# Sequence changes in a minibinder against a Flavobacteriales DUF1800 protein

The starting design was a 94-residue helical minibinder directed at a DUF1800 domain-containing protein from a Flavobacteriales bacterium. All structures and binding effects described here come from prediction, and none was measured.

Target sequence: MALIVLLLVAPGCRPEPDVSFELQGLEVTPGFATKDRLKTNEQWVAIVHTNLFQAGMPANDLYNAARVFESIGDQSIAREVLLSNFFNQPDLDLLTREEMLEDLDAFIDETYLRFYTRFPTQAERTFVREFVLNNPGMTPELVYMSFSLSDEYRYY

Starting binder: SNEKLVSKEKSKKARELAKKILKFIDDNEDNDDDDVDEEIKELIEELIDKLLPEAKEFYREVFNDMKNLPKLFRKDFYELFTEEILRRIEEEEQ

The binder sat on the target through the end of helix 3, the following loop and helix 4. Its Met66, Leu69, Phe73, Phe77 and Leu80 gathered around the target's Phe127, while Pro70, Leu72 and Asp76 covered neighbouring, largely nonpolar surface. Binder Arg74 formed a salt bridge with target Asp151.

Each variant below carried one mutation and was compared with the parent, meaning the best design up to that point.

## 1. Val62 to His

Changing Val62 to His, in binder helix 3, left the ranking about the same. The valine had no lasting contact with the target. The histidine reached target Leu8, near the N-terminus, and the binder shifted, but this brought no predicted benefit. The starting design remained the parent.

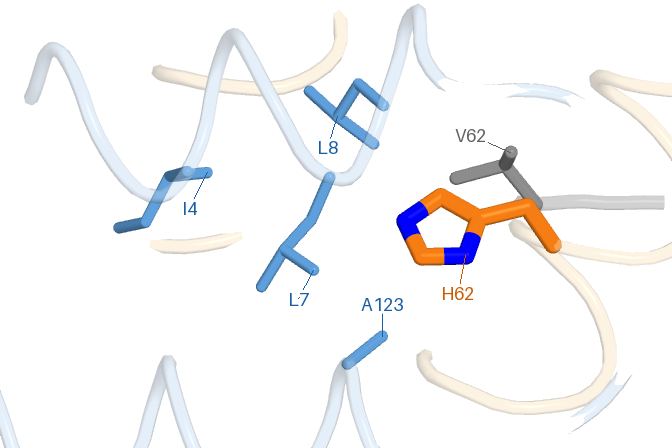
Val62 to His near target Ile4, Leu7, Leu8 and Ala123, with the old side chain in gray, the new one in orange and target residues in blue. In every panel, a dashed line is a polar contact in that particular model; the text follows the consensus of the predictions, so the two can differ.

## 2. Phe73 to Val

The variant with Phe73 changed to Val came out far behind in the prediction. From helix 4, the phenylalanine had nestled among target Phe127, Val128, Phe131, Met138 and Phe147. With valine, the binder could not be placed reliably. A short, branched side chain probably cannot fill a hydrophobic site that accommodates a whole aromatic ring.

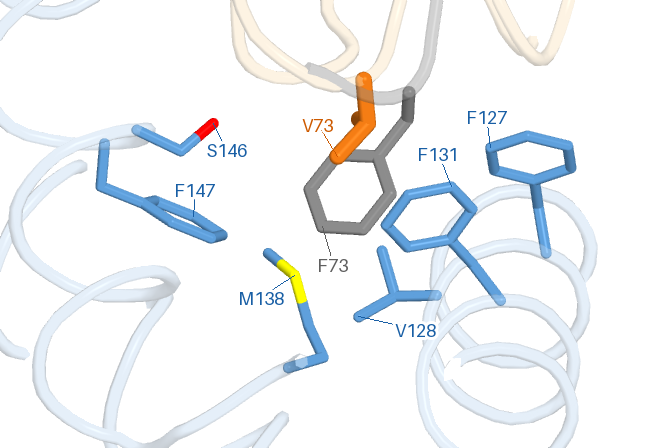
Phe73 to Val, shown with target Phe127, Val128, Phe131, Met138 and Phe147.

## 3. Pro70 to Lys

Mutating Pro70 to Lys, in the loop between helices 3 and 4, was predicted to destabilize the complex severely. The proline had rested against target Ser146, Phe147 and Ser150, and the lysine variant had no dependable binding position. Proline is compact and restricts the backbone, so replacing it may have both loosened the loop and spoiled a close fit.

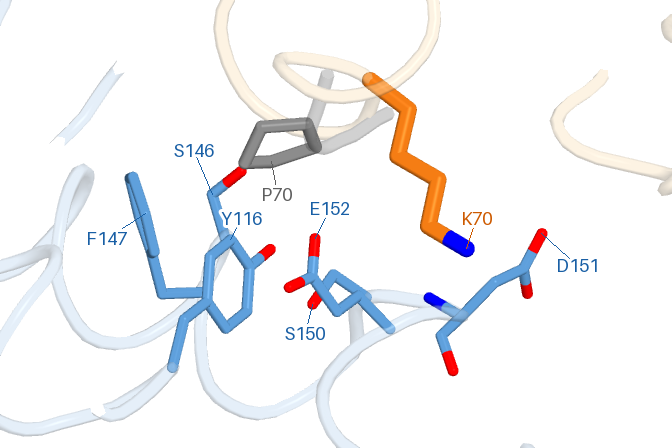
Pro70 to Lys, overlaid on the parent's pose, beside target Ser146, Phe147, Ser150 and Asp151.

## 4. Glu84 to Leu

With Glu84 changed to Leu in helix 4, the design ranked worse. The glutamate had made no consistent contact with the target, yet the variant's placement became uncertain. No lost contact explains this result, and the mutation was dropped.

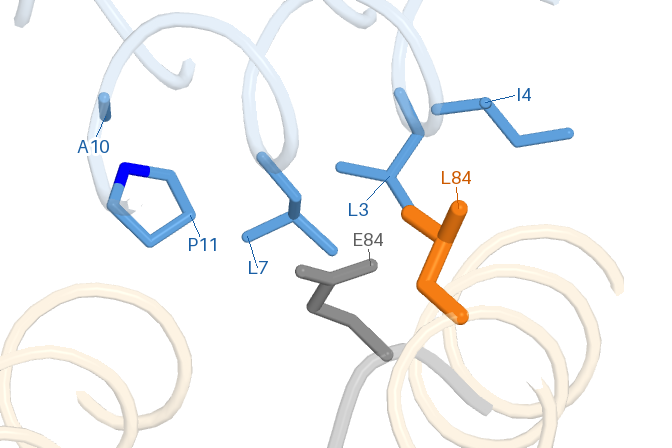
Glu84 to Leu, with target Leu3, Ile4, Leu7, Ala10 and Pro11.

## 5. Phe58 to Trp

Phe58 to Trp, in helix 3, had essentially no predicted effect. Although the binder moved, neither ring stayed in contact with the target. The larger aromatic group apparently found nothing useful to cover, and the parent was unchanged.

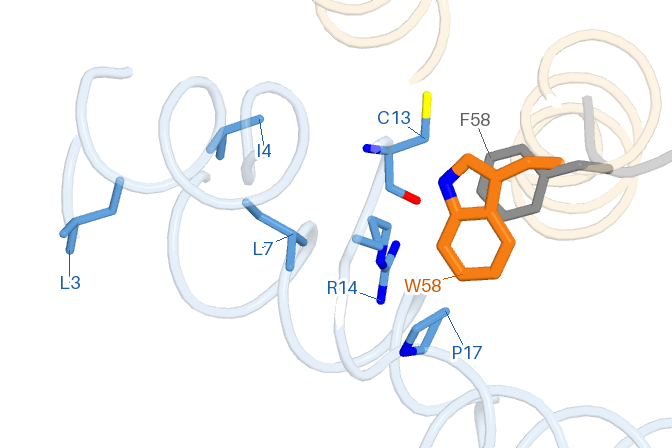
Phe58 to Trp, with target Leu3, Ile4, Leu7, Cys13, Arg14 and Pro17.

## 6. Asn68 to Arg

Replacing Asn68 with Arg, at the end of helix 3, put the variant ahead in the prediction. The asparagine had not engaged the target steadily. In a shifted pose, the longer, positively charged arginine formed a salt bridge with target Glu152. It also came near target Arg118, a potential source of repulsion, but the attraction seems to have outweighed that cost. This variant became the parent.

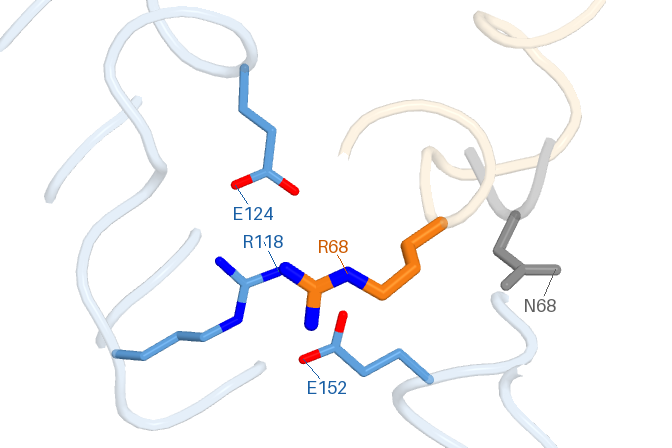
Asn68 to Arg, with target Arg118, Glu124 and Glu152.

## 7. Asp76 to Trp

The predicted effect of Asp76 to Trp, in helix 4, was strongly negative. The aspartate had lain against target Phe131, and with tryptophan no convincing pose emerged. An aromatic partner for a phenylalanine sounds attractive, but the bulky indole may not have had room at this edge of the interface. Losing the charge could also have mattered.

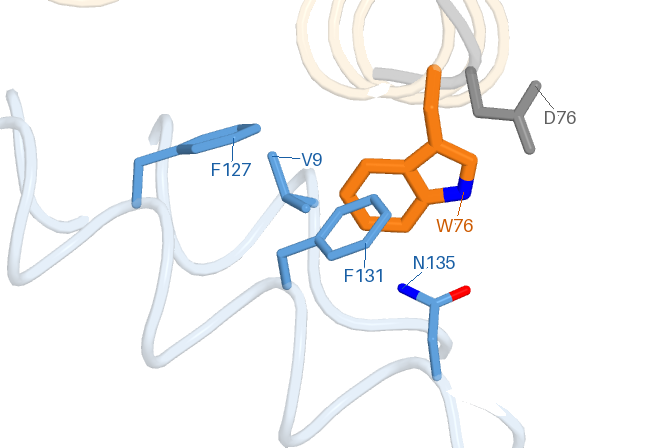
Asp76 to Trp, with target Val9, Phe127, Phe131 and Asn135.

## 8. Asp65 to Gln

Asp65 to Gln, in helix 3, was predicted to stabilize the complex. The aspartate had only grazed target Thr121 and Glu124. As the binder repositioned, the glutamine settled against Thr121 and formed a hydrogen bond with it. The extra reach probably helped, as may the removal of a negative charge near Glu124. Gln65 was carried forward together with Arg68.

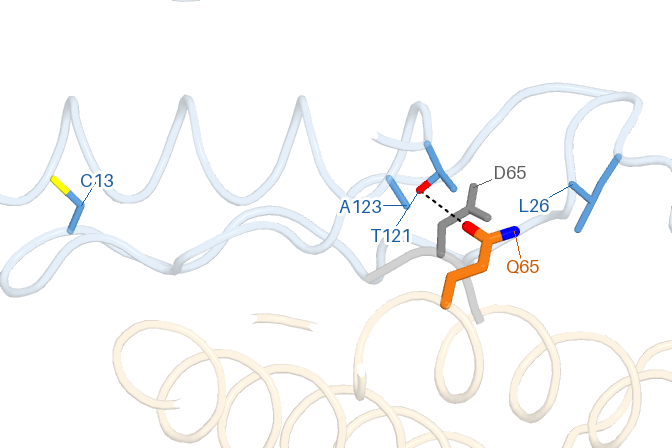
Asp65 to Gln, with target Cys13, Leu26, Thr121 and Ala123.

## 9. Val62 to Leu

A variant with Val62 changed to Leu ranked better. The valine had still lacked a regular partner, whereas leucine met target Leu23 and Val28 in an altered pose. These nonpolar loop residues plausibly suited a side chain longer than valine and more hydrophobic than histidine, although histidine had been tried in an earlier parent. The new parent carried Leu62, Gln65 and Arg68.

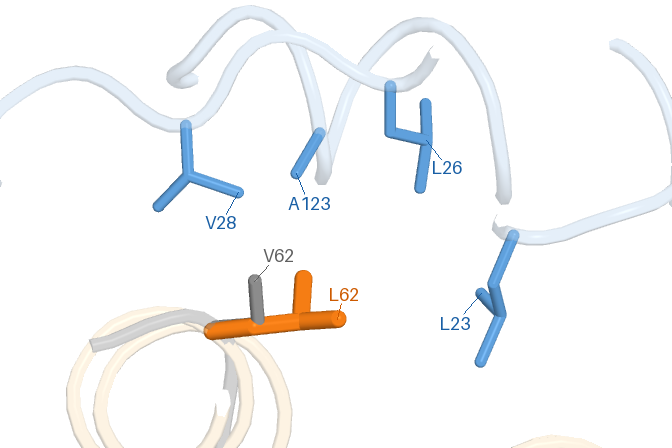
Val62 to Leu, with the old binder overlaid on the new pose, near target Leu23, Leu26, Val28 and Ala123.

## 10. Phe58 to Tyr

Swapping Phe58 for Tyr came out roughly level with the parent. By this stage the phenylalanine touched target Val28, while the tyrosine kept no regular contact. Since losing it made little predicted difference, that contact was probably a minor one. Phe58 was retained.

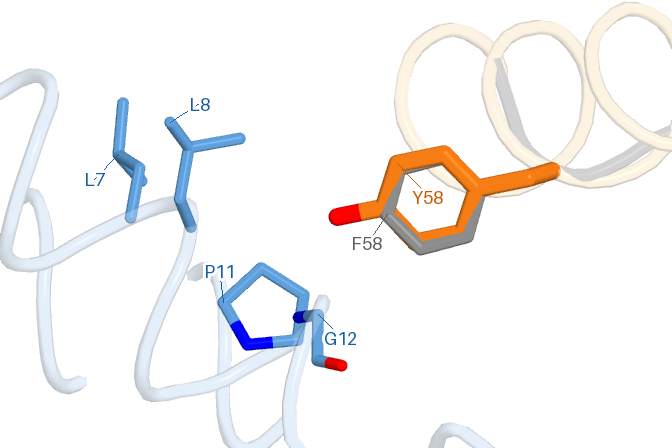
Phe58 to Tyr, with the old binder overlaid on the new pose, alongside target Leu7, Leu8, Pro11 and Gly12.

## 11. Glu84 to Asp

For Glu84 to Asp, the predicted effect was neutral. In this parent the glutamate lay against target Leu23, and the shorter aspartate did too. Both the contact and the negative charge were preserved, which fits the lack of change. The parent kept its glutamate.

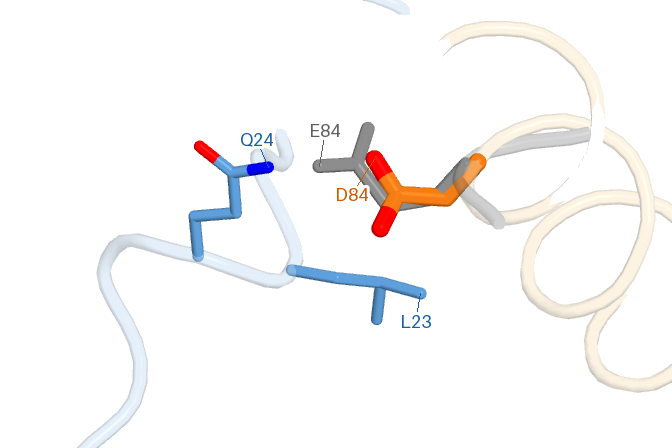
Glu84 to Asp, with target Leu23 and Gln24.

## 12. Glu84 to Leu

Glu84 to Leu, now made in the parent with three mutations, came out behind in the prediction. Leucine touched target Leu23 just as glutamate had, and the binder shifted. Pairing two leucines might look favorable, so the contacts do not explain the decline. With aspartate tolerated and leucine worse in both backgrounds, this position may prefer an acidic or polar residue.

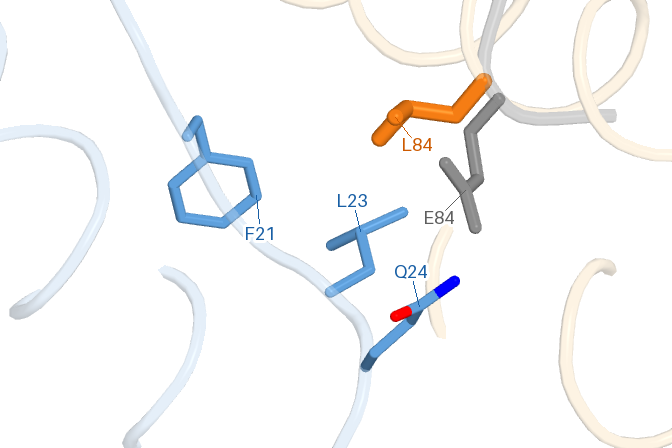
Glu84 to Leu, with target Phe21, Leu23 and Gln24.

## 13. Glu79 to Met

The ranking hardly moved when Glu79, in helix 4, was changed to Met. The glutamate had no persistent partner on the target. Methionine picked up target Ile4, but binder Phe73 lost touch with target Phe127. The gain at the edge and the loss in the core may have cancelled out, and the mutation was not kept.

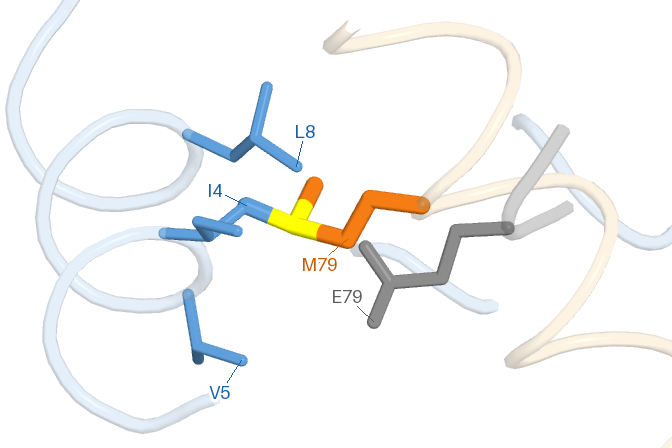
Glu79 to Met, with target Ile4, Val5 and Leu8.

## 14. Leu69 to His

Leu69 to His, in the binder's loop, ranked far worse. The leucine had pressed against target Phe127, and the histidine variant could not be positioned with any certainty. Its polar ring nitrogens would probably be poorly satisfied on the hydrophobic surface that leucine had covered.

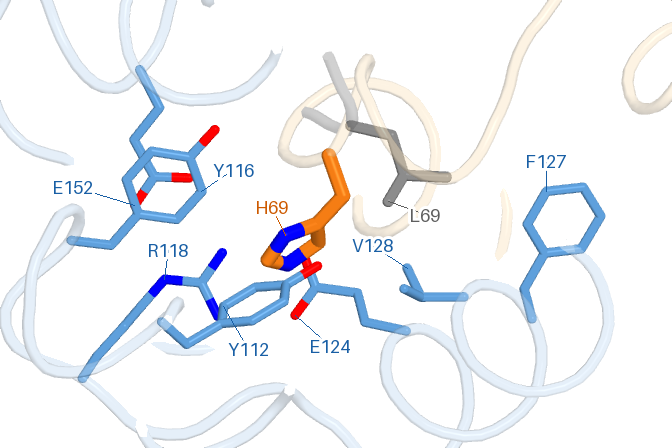
Leu69 to His, overlaid on the parent's pose, with target Tyr112, Tyr116, Glu124, Phe127 and Val128.

## 15. Pro70 to Trp

Changing Pro70 to Trp had a large negative predicted effect. The proline's fit against target Ser146, Phe147 and Ser150 gave way to an uncertain pose. Since a large aromatic residue fared badly just as lysine had, charge alone is an unlikely explanation. The small size or backbone constraint of proline would account for both results.

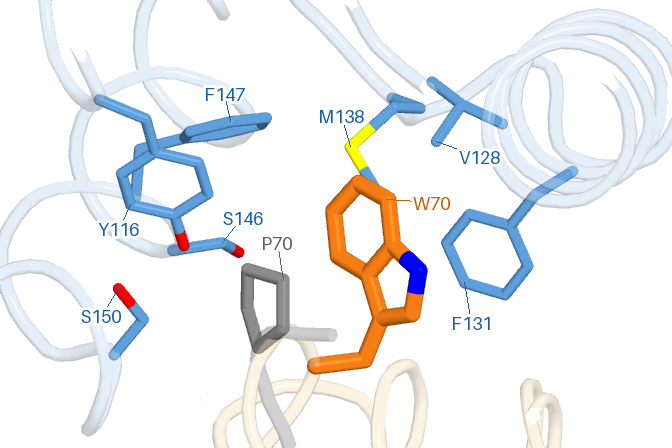
Pro70 to Trp, with target Tyr116, Phe131, Ser146, Phe147 and Ser150.

## 16. Leu72 to Glu

Leu72 to Glu, early in helix 4, was predicted to destabilize the complex greatly. The leucine had contacted target Met138 and Ser146, and no trustworthy pose was found with glutamate. The mutation likely removed hydrophobic packing while placing a carboxylate where no positive partner could compensate for its burial.

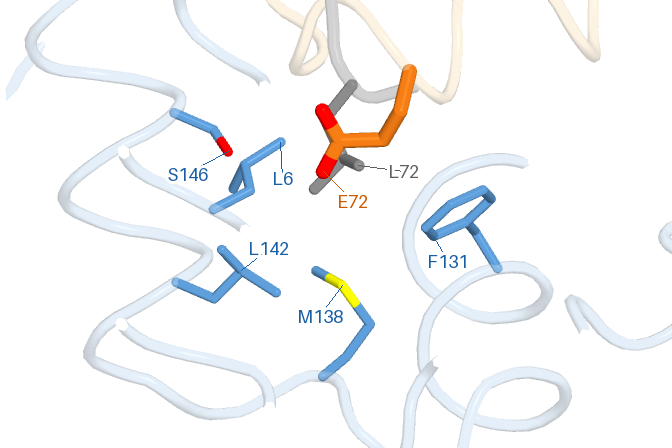
Leu72 to Glu, overlaid on the parent's pose, with target Phe131, Met138, Leu142 and Ser146.

## The final design and what the target favors

The best design came from variant 9 and combined Val62 to Leu, Asp65 to Gln and Asn68 to Arg. It ranked far better than the start, and its interface was predicted with confidence.

Final binder: SNEKLVSKEKSKKARELAKKILKFIDDNEDNDDDDVDEEIKELIEELIDKLLPEAKEFYRELFNQMKRLPKLFRKDFYELFTEEILRRIEEEEQ

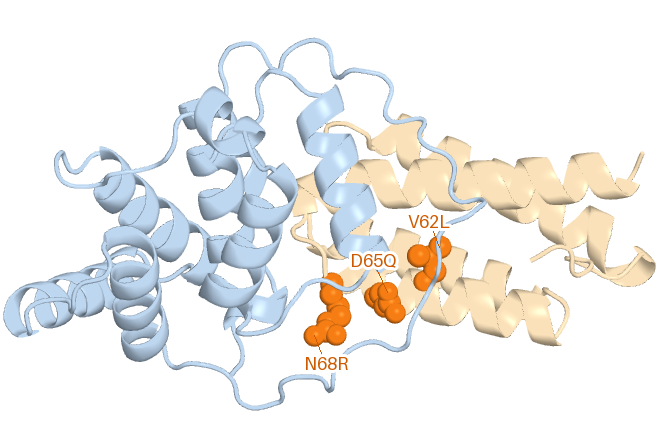
The final complex, with the target in pale blue, the binder in pale orange and the side chains that differ from the start as orange spheres.

All three retained mutations lay in helix 3, at positions that had contributed little contact. In the final model, binder Glu61, Gln65 and Arg68 also formed hydrogen bonds to the target backbone at Gly31, Thr29 and Phe32, respectively. Binder Leu80 had moved from target Phe127 to Ser20, Phe21 and Leu23, and binder Phe81 also touched Leu23.

The predictions favor keeping the core over target Phe127, Phe131, Met138 and Phe147 intact, with a large aromatic residue at binder position 73, proline at 70 and hydrophobic leucines at 69 and 72. Binder Met66 and Phe77, and the salt bridge from Arg74 to target Asp151, persisted but were not tested.

Around that core, they favor leucine at binder position 62 for target Leu23 and Val28, a neutral hydrogen-bonding glutamine at 65 for Thr121, and arginine at 68 for Glu152. Position 58 tolerated each aromatic residue tried, and 84 accepted either acid.

The predictions argue against shrinking binder residue 73, replacing Pro70, making 69 or 72 polar, or putting tryptophan at 76 or leucine at 84. New contacts with the target's N-terminal Ile4 or Leu8 brought no predicted gain.